The starting design is a 65-residue minibinder modelled against a bacterial very short patch repair endonuclease. It lays its first helix along the target and brings a later loop in alongside.

Target sequence: MADFLSPEQRSERMSRIRSKDTSPELALRRALHALGLRFRVHYRRLPGKPDIALPRFKTVILVHGCFWHRHAGCKIASTPKSKTPFWQEKFDRNVQRDQRNTAAIEELGWKVIVAWECELGSQRKAEEVARRVASEIGQRRPA

Starting design: MRLRVFTEEGREMLVAFMAHLYEEQGLPFDPEAFRRNVGEFRADILHRHGMYSVMRDDVEFVEDE

The predicted pose of the binder on its target:
């Protein structure tokens, strides 16, 4: 009974494997909105179409899945036990693309903040990340 | 909104990822059955698994009917 049958059944099985249905990106966006920060999503005016952009502050936030973007020391960034050359090639390519996109965004004068999936595992955690972002972009303001 | 994987590399990545997810949960997974049945899927699935940013060049949007 582990076989996938139809597009609807395939979608259901992917949803079933992930027991939590809140995406890290959505959680962070909600938290930023609650702080009154204006942002754009999938900002097409920058290389890599970063997940979240705050143009007023020339700052982007990249929401990285820990597995795919190889978060060092993270349990979610597990190493598959088989097909090692296949996975190594995919991971290397992702990391290199991340480095290129970050460099290109910074070359245009934008600040890059990475928010990892594991930092966004609950709305409360996403609120903590959002407050750190607000602090980083507001550091020029007197207390 | 729905997506279809149009590259072989993207199909390999999706199949391998599903196999990895099932393996971590101790669930059986048949990659050939998955390949035969994978077609169009909701875009939010890639976002929930942190995959869209690494697969955006391997998927295309399909029109709703």
């Amino acid at each position: 009974m582990a076989d996938f049958l139809s597009p609807e059944q395939r979608s259901e099985r992917m949803s079933r494997i992930r027991s939590k249905d809140t995406s890290p990106e959505l959680a962070l966006r909600r938290a930023l909105h609650a702080l009154g920060l204006r942002f754009r999503v999938h900002y097409r005016r920058l290389p890599g179409k970063p997940d979240i952009a705050l143009p007023r502050f020339k700052t982007v936030i990249l929401v990285h899945g820990c597995f795919w973007h190889r978060h060092a020391g993270c349990k979610i960034a597990s190493t598959p036990k088989s097909k090692t050359p296949f996975w190594q090639e995919k991971f290397d390519r992702n990391v290199q693309r991340d480095q290129r996109n970050t460099a290109a965004i910074e070359e245009l004068g934008w600040k890059v903040i990475v928010a990892w999936e594991c930092e966004l595992g609950s709305q409360r955690k996403a609120e903590e990340v959002a407050r750190r972002v607000a602090s980083e972009i507001g550091q020029r303001r007197p207390a | 909104m729905r997506l279809r994987v149009f590259t072989e590399e993207g199909r390999e990545m999706l199949v391998a990822f599903m196999a990895h997810l099932y393996e971590e949960q101790g669930l059986p997974f048949d990659p050939e059955a998955f390949r035969r049945n994978v077609g169009e899927f909701r875009a939010d699935i890639l976002h929930r698994h942190g995959m869209y940013s690494v697969m955006r060049d391997d998927v295309e949007f399909v029109e709703d009917e």

On that helix, binder M13, A16, F17 and H20 cover an aromatic patch made of target F67, W68, F86 and W87, while binder Y22 and Q25 meet target I17. From the loop, binder M51 and V54 also reach target W68. Every structure and binding outcome here comes from computation, not experiment. Each candidate is built on the template, meaning the best design so far.

## Candidate 1: F41E and H47R

Is the F41E, H47R variant going to bind the target worse? No, it is predicted to bind better, and it becomes the template.

Both edits lie in the third helix. Position 41 has no stable contact before or after, and position 47 only grazes the area around target S23. The binder shifts, bringing its L27 against target M14 and taking its F34 off target F4. That repositioning may explain the gain, but neither edit can be credited alone.

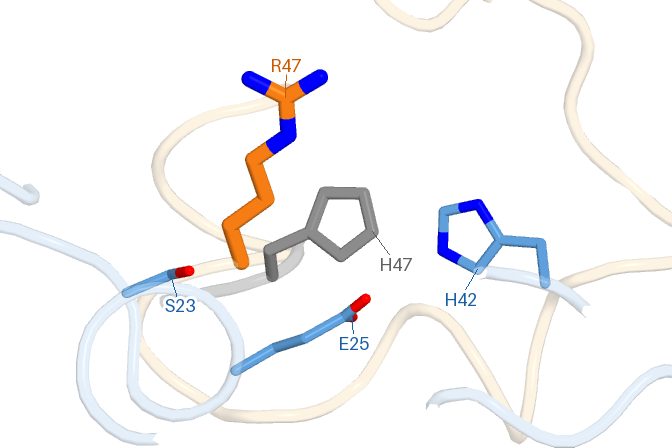
H47R near target S23, E25 and H42, with the old side chain gray, the new one orange and target residues blue. Here and below, any dashes link polar atoms that lie close in one sampled model; the text counts only contacts that most of the models share.

## Candidate 2: S53E and M55Y

How do S53E and M55Y affect the thermodynamic favourability of binding? It is predicted to go up, and both loop edits are kept.

Binder Y55 rests against target W68, where methionine made no lasting contact. The pose also shifts, drawing binder M13 and F17 onto target W87. Position 53 trades hydrogen bonds to target H69 and the V63 backbone for a negative charge near target D51. Better aromatic packing plausibly outweighs that repulsion.

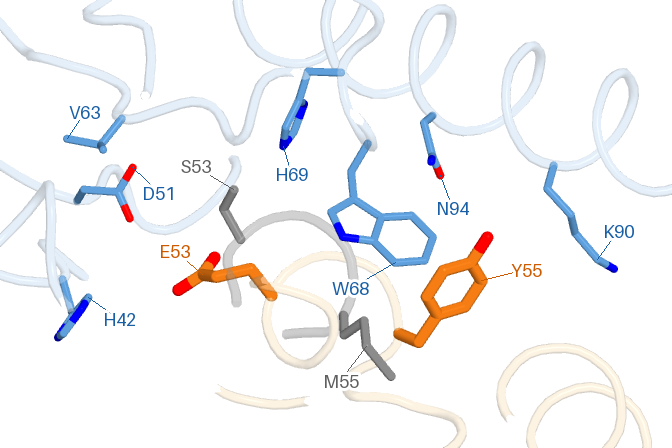
S53E and M55Y with target D51, V63, W68 and H69.

## Candidate 3: V54T

Does V54T make the binder stick better? No, predicted binding is worse, so the template stays.

Valine in this loop touches target W68 and H69. Threonine stays on W68 and hydrogen-bonds to H69 and, through its backbone, to target R97. Packing against H69 is lost, however, and binder P28 leaves target R10. New hydrogen bonds need not repay the cost of taking polar groups out of water.

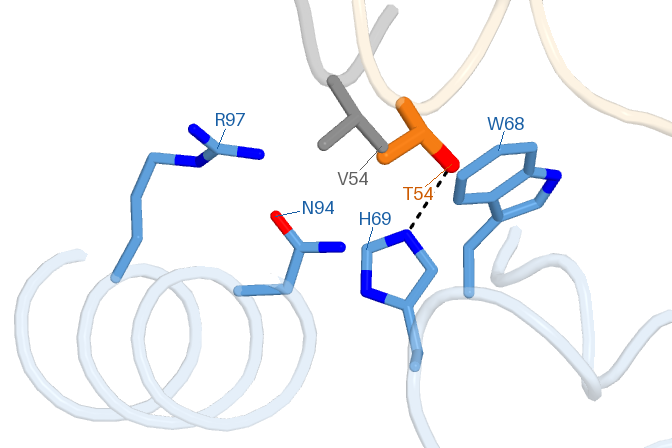
V54T with target W68, H69, N94 and R97.

## Candidate 4: H20R and L21Y

How does a binder with H20R and L21Y compare with the template? It is predicted to underperform by a wide margin.

In the template's first helix, H20 sits against target F67 and P80 and hydrogen-bonds to target S78, while binder L21 touches target I17. The candidate has no reliable pose. The larger side chains may not fit, though their effects cannot be separated.

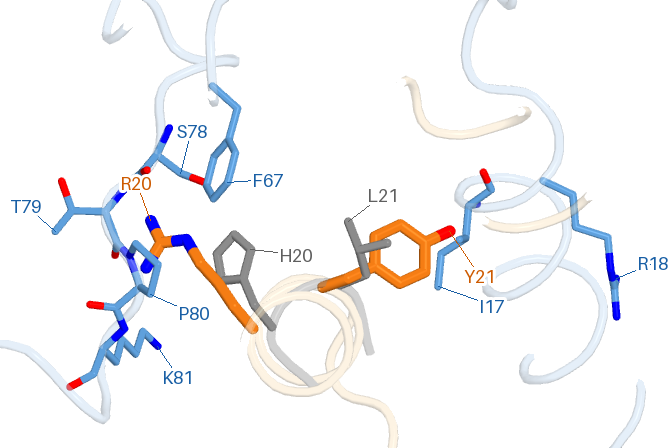
H20R and L21Y laid onto the earlier design's pose, near target I17, F67, S78 and P80.

## Candidate 5: M13E, F17Y and Y55F

Do M13E, F17Y and Y55F raise, lower or preserve binding? They sharply lower predicted binding, leaving no trustworthy pose.

All three original residues touch target W68, and binder M13 also contacts target F86, W87 and K90. Putting a charge among those rings looks costly, but this candidate does not isolate that edit.

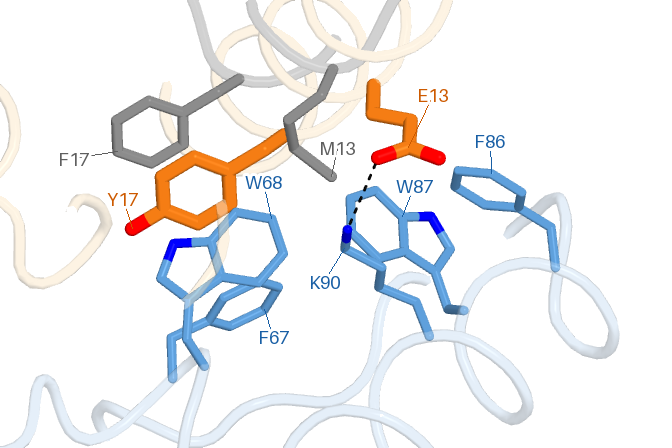
M13E and F17Y with target F67, W68, F86, W87 and K90.

## Candidate 6: Q25R and E53F

Would the Q25R, E53F variant be preferred for engaging the target? No, the template is expected to bind better.

Binder Q25, at the end of the first helix, hydrogen-bonds to target R16 and, through its backbone, to R13. Arginine loses these bonds and lies against target M14 and I17. Binder F53 merely brushes target H69. In the shifted pose, binder M13 also loses target F86, W87 and K90, a likely further cost.

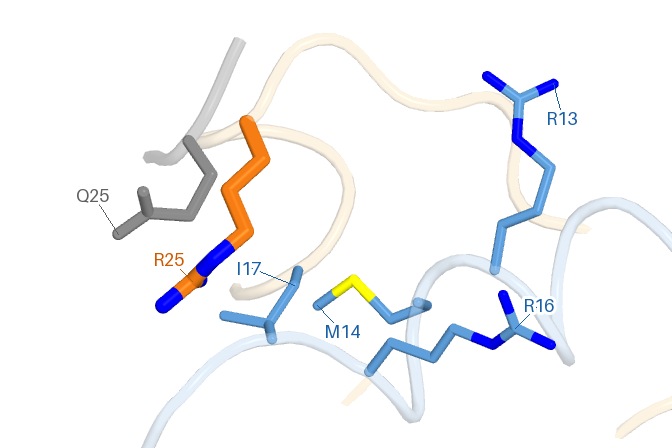
Q25R with target R13, M14, R16 and I17.

## Candidate 7: R48Y and M51D

Is the R48Y, M51D variant going to bind worse? Yes, far worse by prediction, and its placement is uncertain.

In the template, third-helix R48 touches target K20 and T22, and loop residue M51 leans on target W68. A short, charged aspartate seems a poor substitute against tryptophan, although R48Y may contribute too.

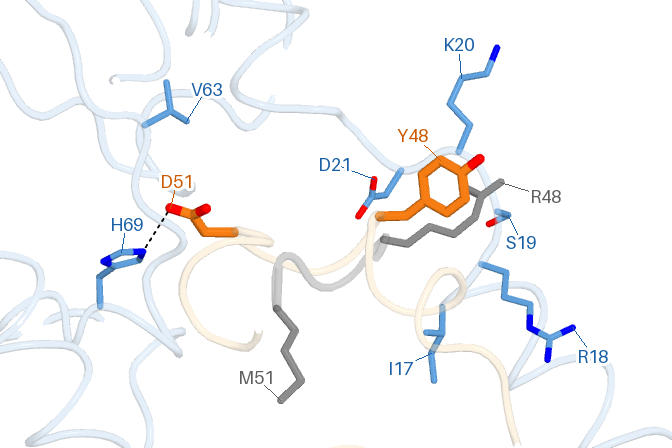
R48Y and M51D with target S19, K20, D21 and H69.

## Candidate 8: M13L and E53S

What do M13L and E53S do to the favourability of binding? It is computed to go down.

Binder L13 keeps methionine's aromatic partners but no longer reaches target K90. Restoring serine at 53 removes the like-charge pairing with target D51, yet its earlier hydrogen bonds do not return. Relieving an apparent repulsion is not enough in this combination.

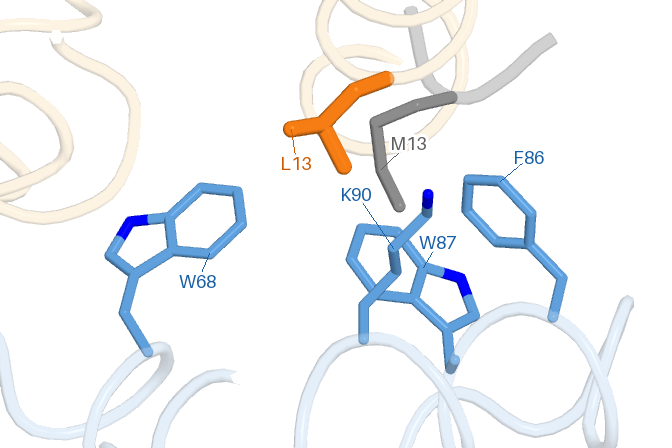
M13L with target W68, F86, W87 and K90.

## Candidate 9: Q25R

Does Q25R alone raise, lower or preserve binding? It greatly lowers predicted binding.

No dependable pose emerges. Neutral glutamine bonds with target R13 and R16, whereas another arginine would probably be repelled by them. The contacts do not explain why the loss is milder alongside E53F.

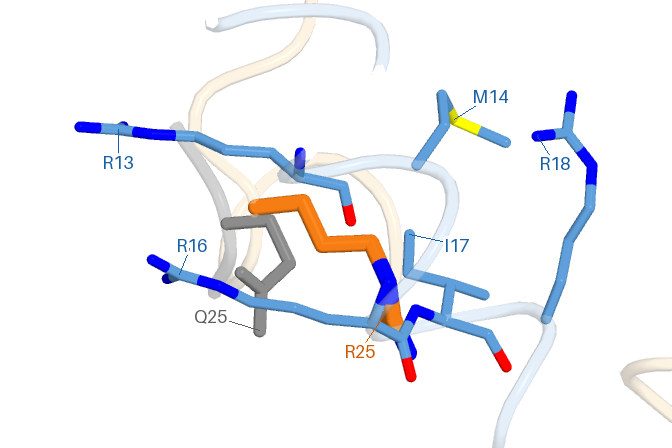
Q25R laid onto the earlier design's pose, near target R13, R16 and I17.

## Candidate 10: L21I and L27W

Would a binder with L21I and L27W be preferred over the template? No, the template is predicted to bind far better.

Isoleucine at 21 loses leucine's contact with target I17. In the following loop, tryptophan at 27 keeps target R13 and M14 but exchanges R10 for I17. Binder Y22 comes off target I17, and binder Q25 loses its backbone bond to target R13, suggesting that the new shapes disturb their neighbours.

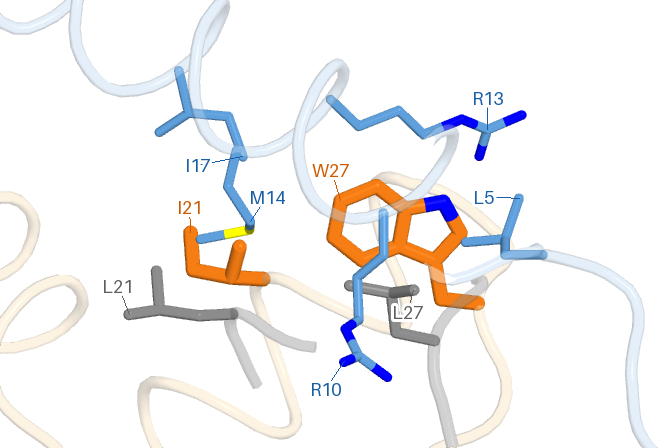
L27W and L21I with target R10, R13, M14 and I17.

## Candidate 11: Y55F

Is the Y55F variant going to bind worse? Yes, it is modelled as much worse, with no convincing pose.

Only a hydroxyl is removed, and the template's ring contact with target W68 does not explain so large a loss. Binder Y55 hydrogen-bonds to target N94 in candidates 3 and 8, hinting at a role for that hydroxyl.

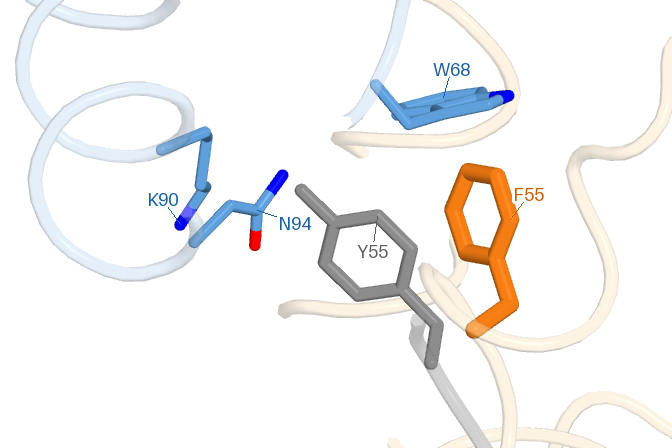
Y55F laid onto the earlier design's pose, near target W68, K90 and N94.

## Candidate 12: F17Y

How is the favourability of binding affected by F17Y? It is predicted to fall.

Here a hydroxyl is added. The ring retains target F67 and W68 but loses W87, and binder L27 slips off target R10. This aromatic site may prefer a wholly nonpolar ring.

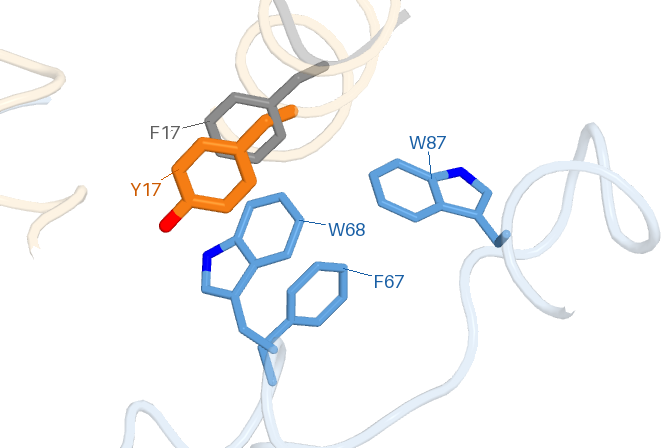
F17Y with target F67, W68 and W87.

## Candidate 13: I45N

Does I45N help the binder stick? No, it makes predicted binding much worse.

From the third helix, isoleucine touches target I17 and R18, while asparagine keeps only R18. The binder moves, and its Q25 loses the backbone bond to target R13. A hydrophobic partner for target I17 probably helps hold this region in place.

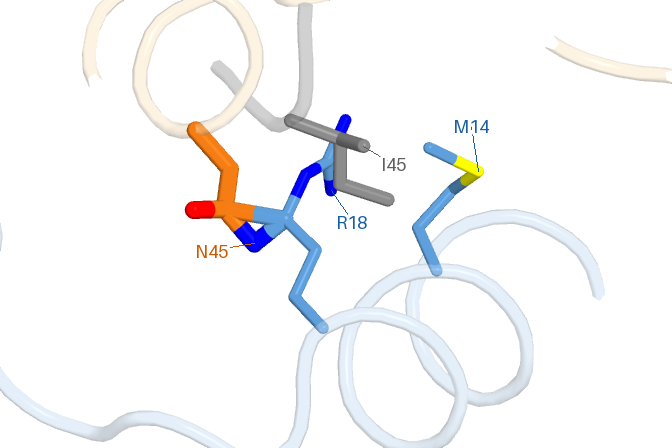
I45N with target M14 and R18, the old binder laid onto the new pose.

## Candidate 14: A16I and Q25H

How does the A16I, Q25H variant measure up to the template? It is expected to fall far short, and it cannot be placed reliably.

Binder A16 fits against target F86 and W87, where isoleucine may be too bulky. Histidine at 25 may also miss glutamine's hydrogen bond to target R16. Either edit could be responsible.

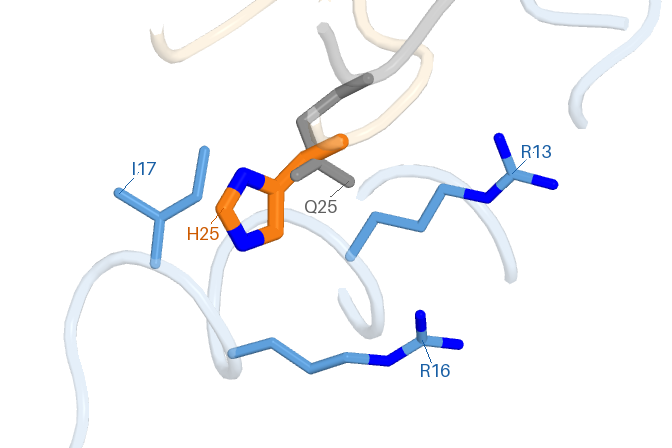
Q25H with target R13, R16 and I17.

## Candidate 15: H20W

Does H20W raise, lower or preserve binding? It lowers it in the prediction.

Tryptophan still covers target F67 and P80 but lacks histidine's hydrogen bond to target S78. Binder E24 loses its bond to that serine too. The site appears to reward polar pairing as well as a ring.

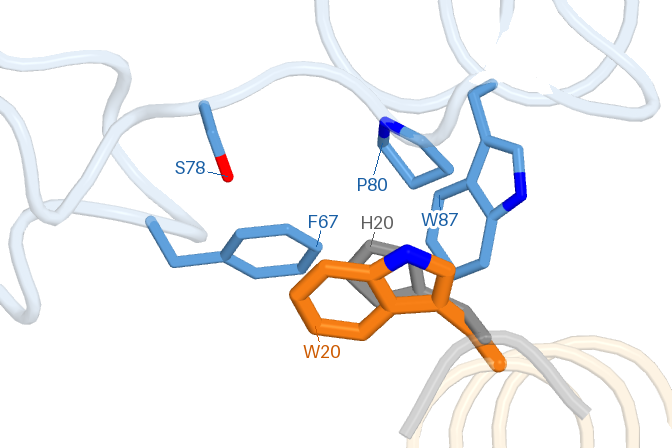
H20W with target F67, S78, P80 and W87.

## Candidate 16: F17M, Q25V and G50L

Would the F17M, Q25V, G50L variant be the better choice? No, predicted binding strongly favours the template.

Leucine at loop position 50 settles on target W68, which glycine hardly reaches. However, methionine at 17 loses target W68 and W87, and valine at 25 loses the hydrogen bonds to target R13 and R16. Those losses presumably outweigh the added packing.

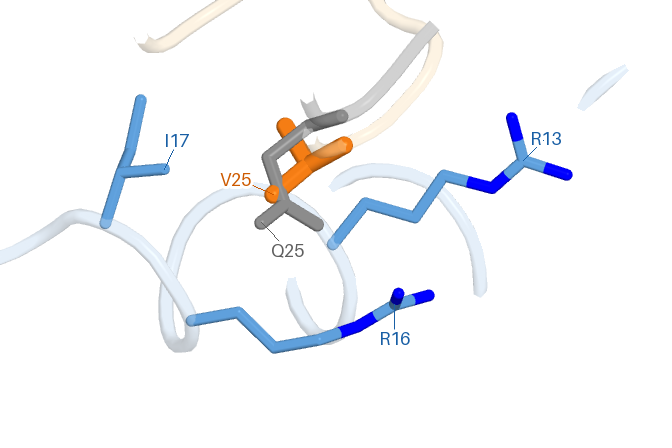
Q25V with target R13, R16 and I17.

## Candidate 17: L14A

Is the L14A variant going to bind worse? No, it is predicted to bind better, and it becomes the template.

Neither residue at this first-helix position makes a stable target contact, so the effect seems indirect. Binder R47 gains a salt bridge to target E25, and binder R48 and H49 engage target E117. Meanwhile, binder F17 loses target W87, and binder E41 loses target R18. A smaller side chain may let the helices settle differently.

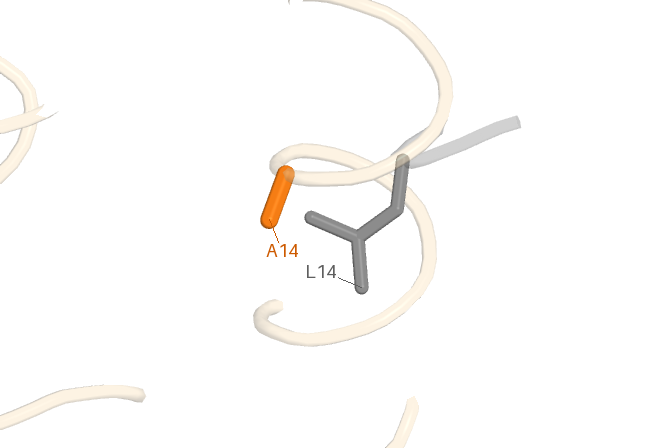
L14A, with no target residue close enough to be drawn.

## Candidate 18: V5I, D44E and V54T

How do V5I, D44E and V54T affect the favourability of binding? It is predicted to rise, and all three are kept.

Binder position 5, on a strand, stays clear of the target, and position 44 in the third helix gives up a faint contact with target S19. Binder T54 again hydrogen-bonds to target H69 and R97, but now keeps valine's packing on both W68 and H69. Binder E41 also regains its salt bridge to target R18. Since V54T alone loses on an earlier template, its value probably depends on context, or the other edits carry the gain.

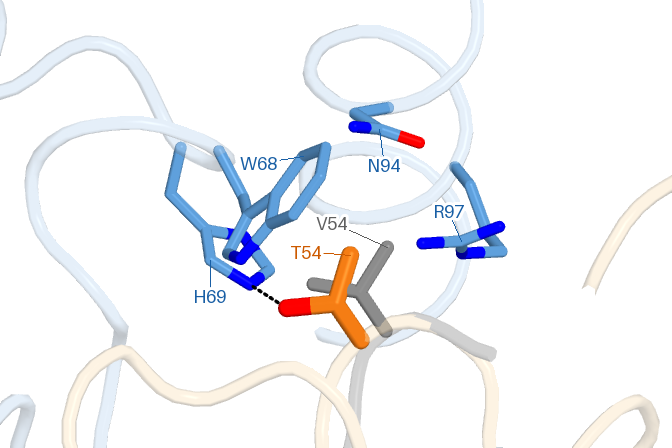
V54T with target W68, H69, N94 and R97.

## The resulting design

Candidate 18 is the best overall and is predicted to bind far better than the start, with a confidently modelled interface. It carries V5I, L14A, F41E, D44E, H47R, S53E, V54T and M55Y.

Final design: MRLRIFTEEGREMAVAFMAHLYEEQGLPFDPEAFRRNVGEERAEILRRHGMYETYRDDVEFVEDE

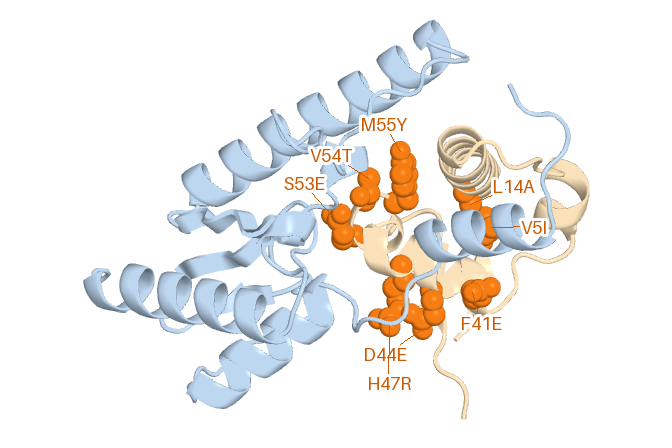
The final complex, with the target pale blue, the binder pale orange and side chains that differ from the start as orange spheres.

## What this target wants

The predictions favour nonpolar cover for the target's aromatic patch, supplied by binder M13, A16, F17 and M51. At its edges they favour rings that also hydrogen-bond: binder H20 toward target S78, and binder Y55 toward target N94. Along the target's arginine-rich stretch around I17, they favour neutral Q25 and aliphatic L21, L27 and I45 on the binder. The support for A16, M13, L21, L27 and M51 comes from contacts and combined edits, so it is less certain.

Complementary charges complete the modelled interface, pairing binder E9 and E12 with target K90, binder E41 with target R18, binder R48 with target E117, and binder R56 with target D51.

The predictions disfavour arginine at binder position 25, asparagine at 45, tryptophan at 20, adding a hydroxyl at 17 and removing one at 55. They favour keeping those anchors intact while varying positions with little direct contact, such as 14.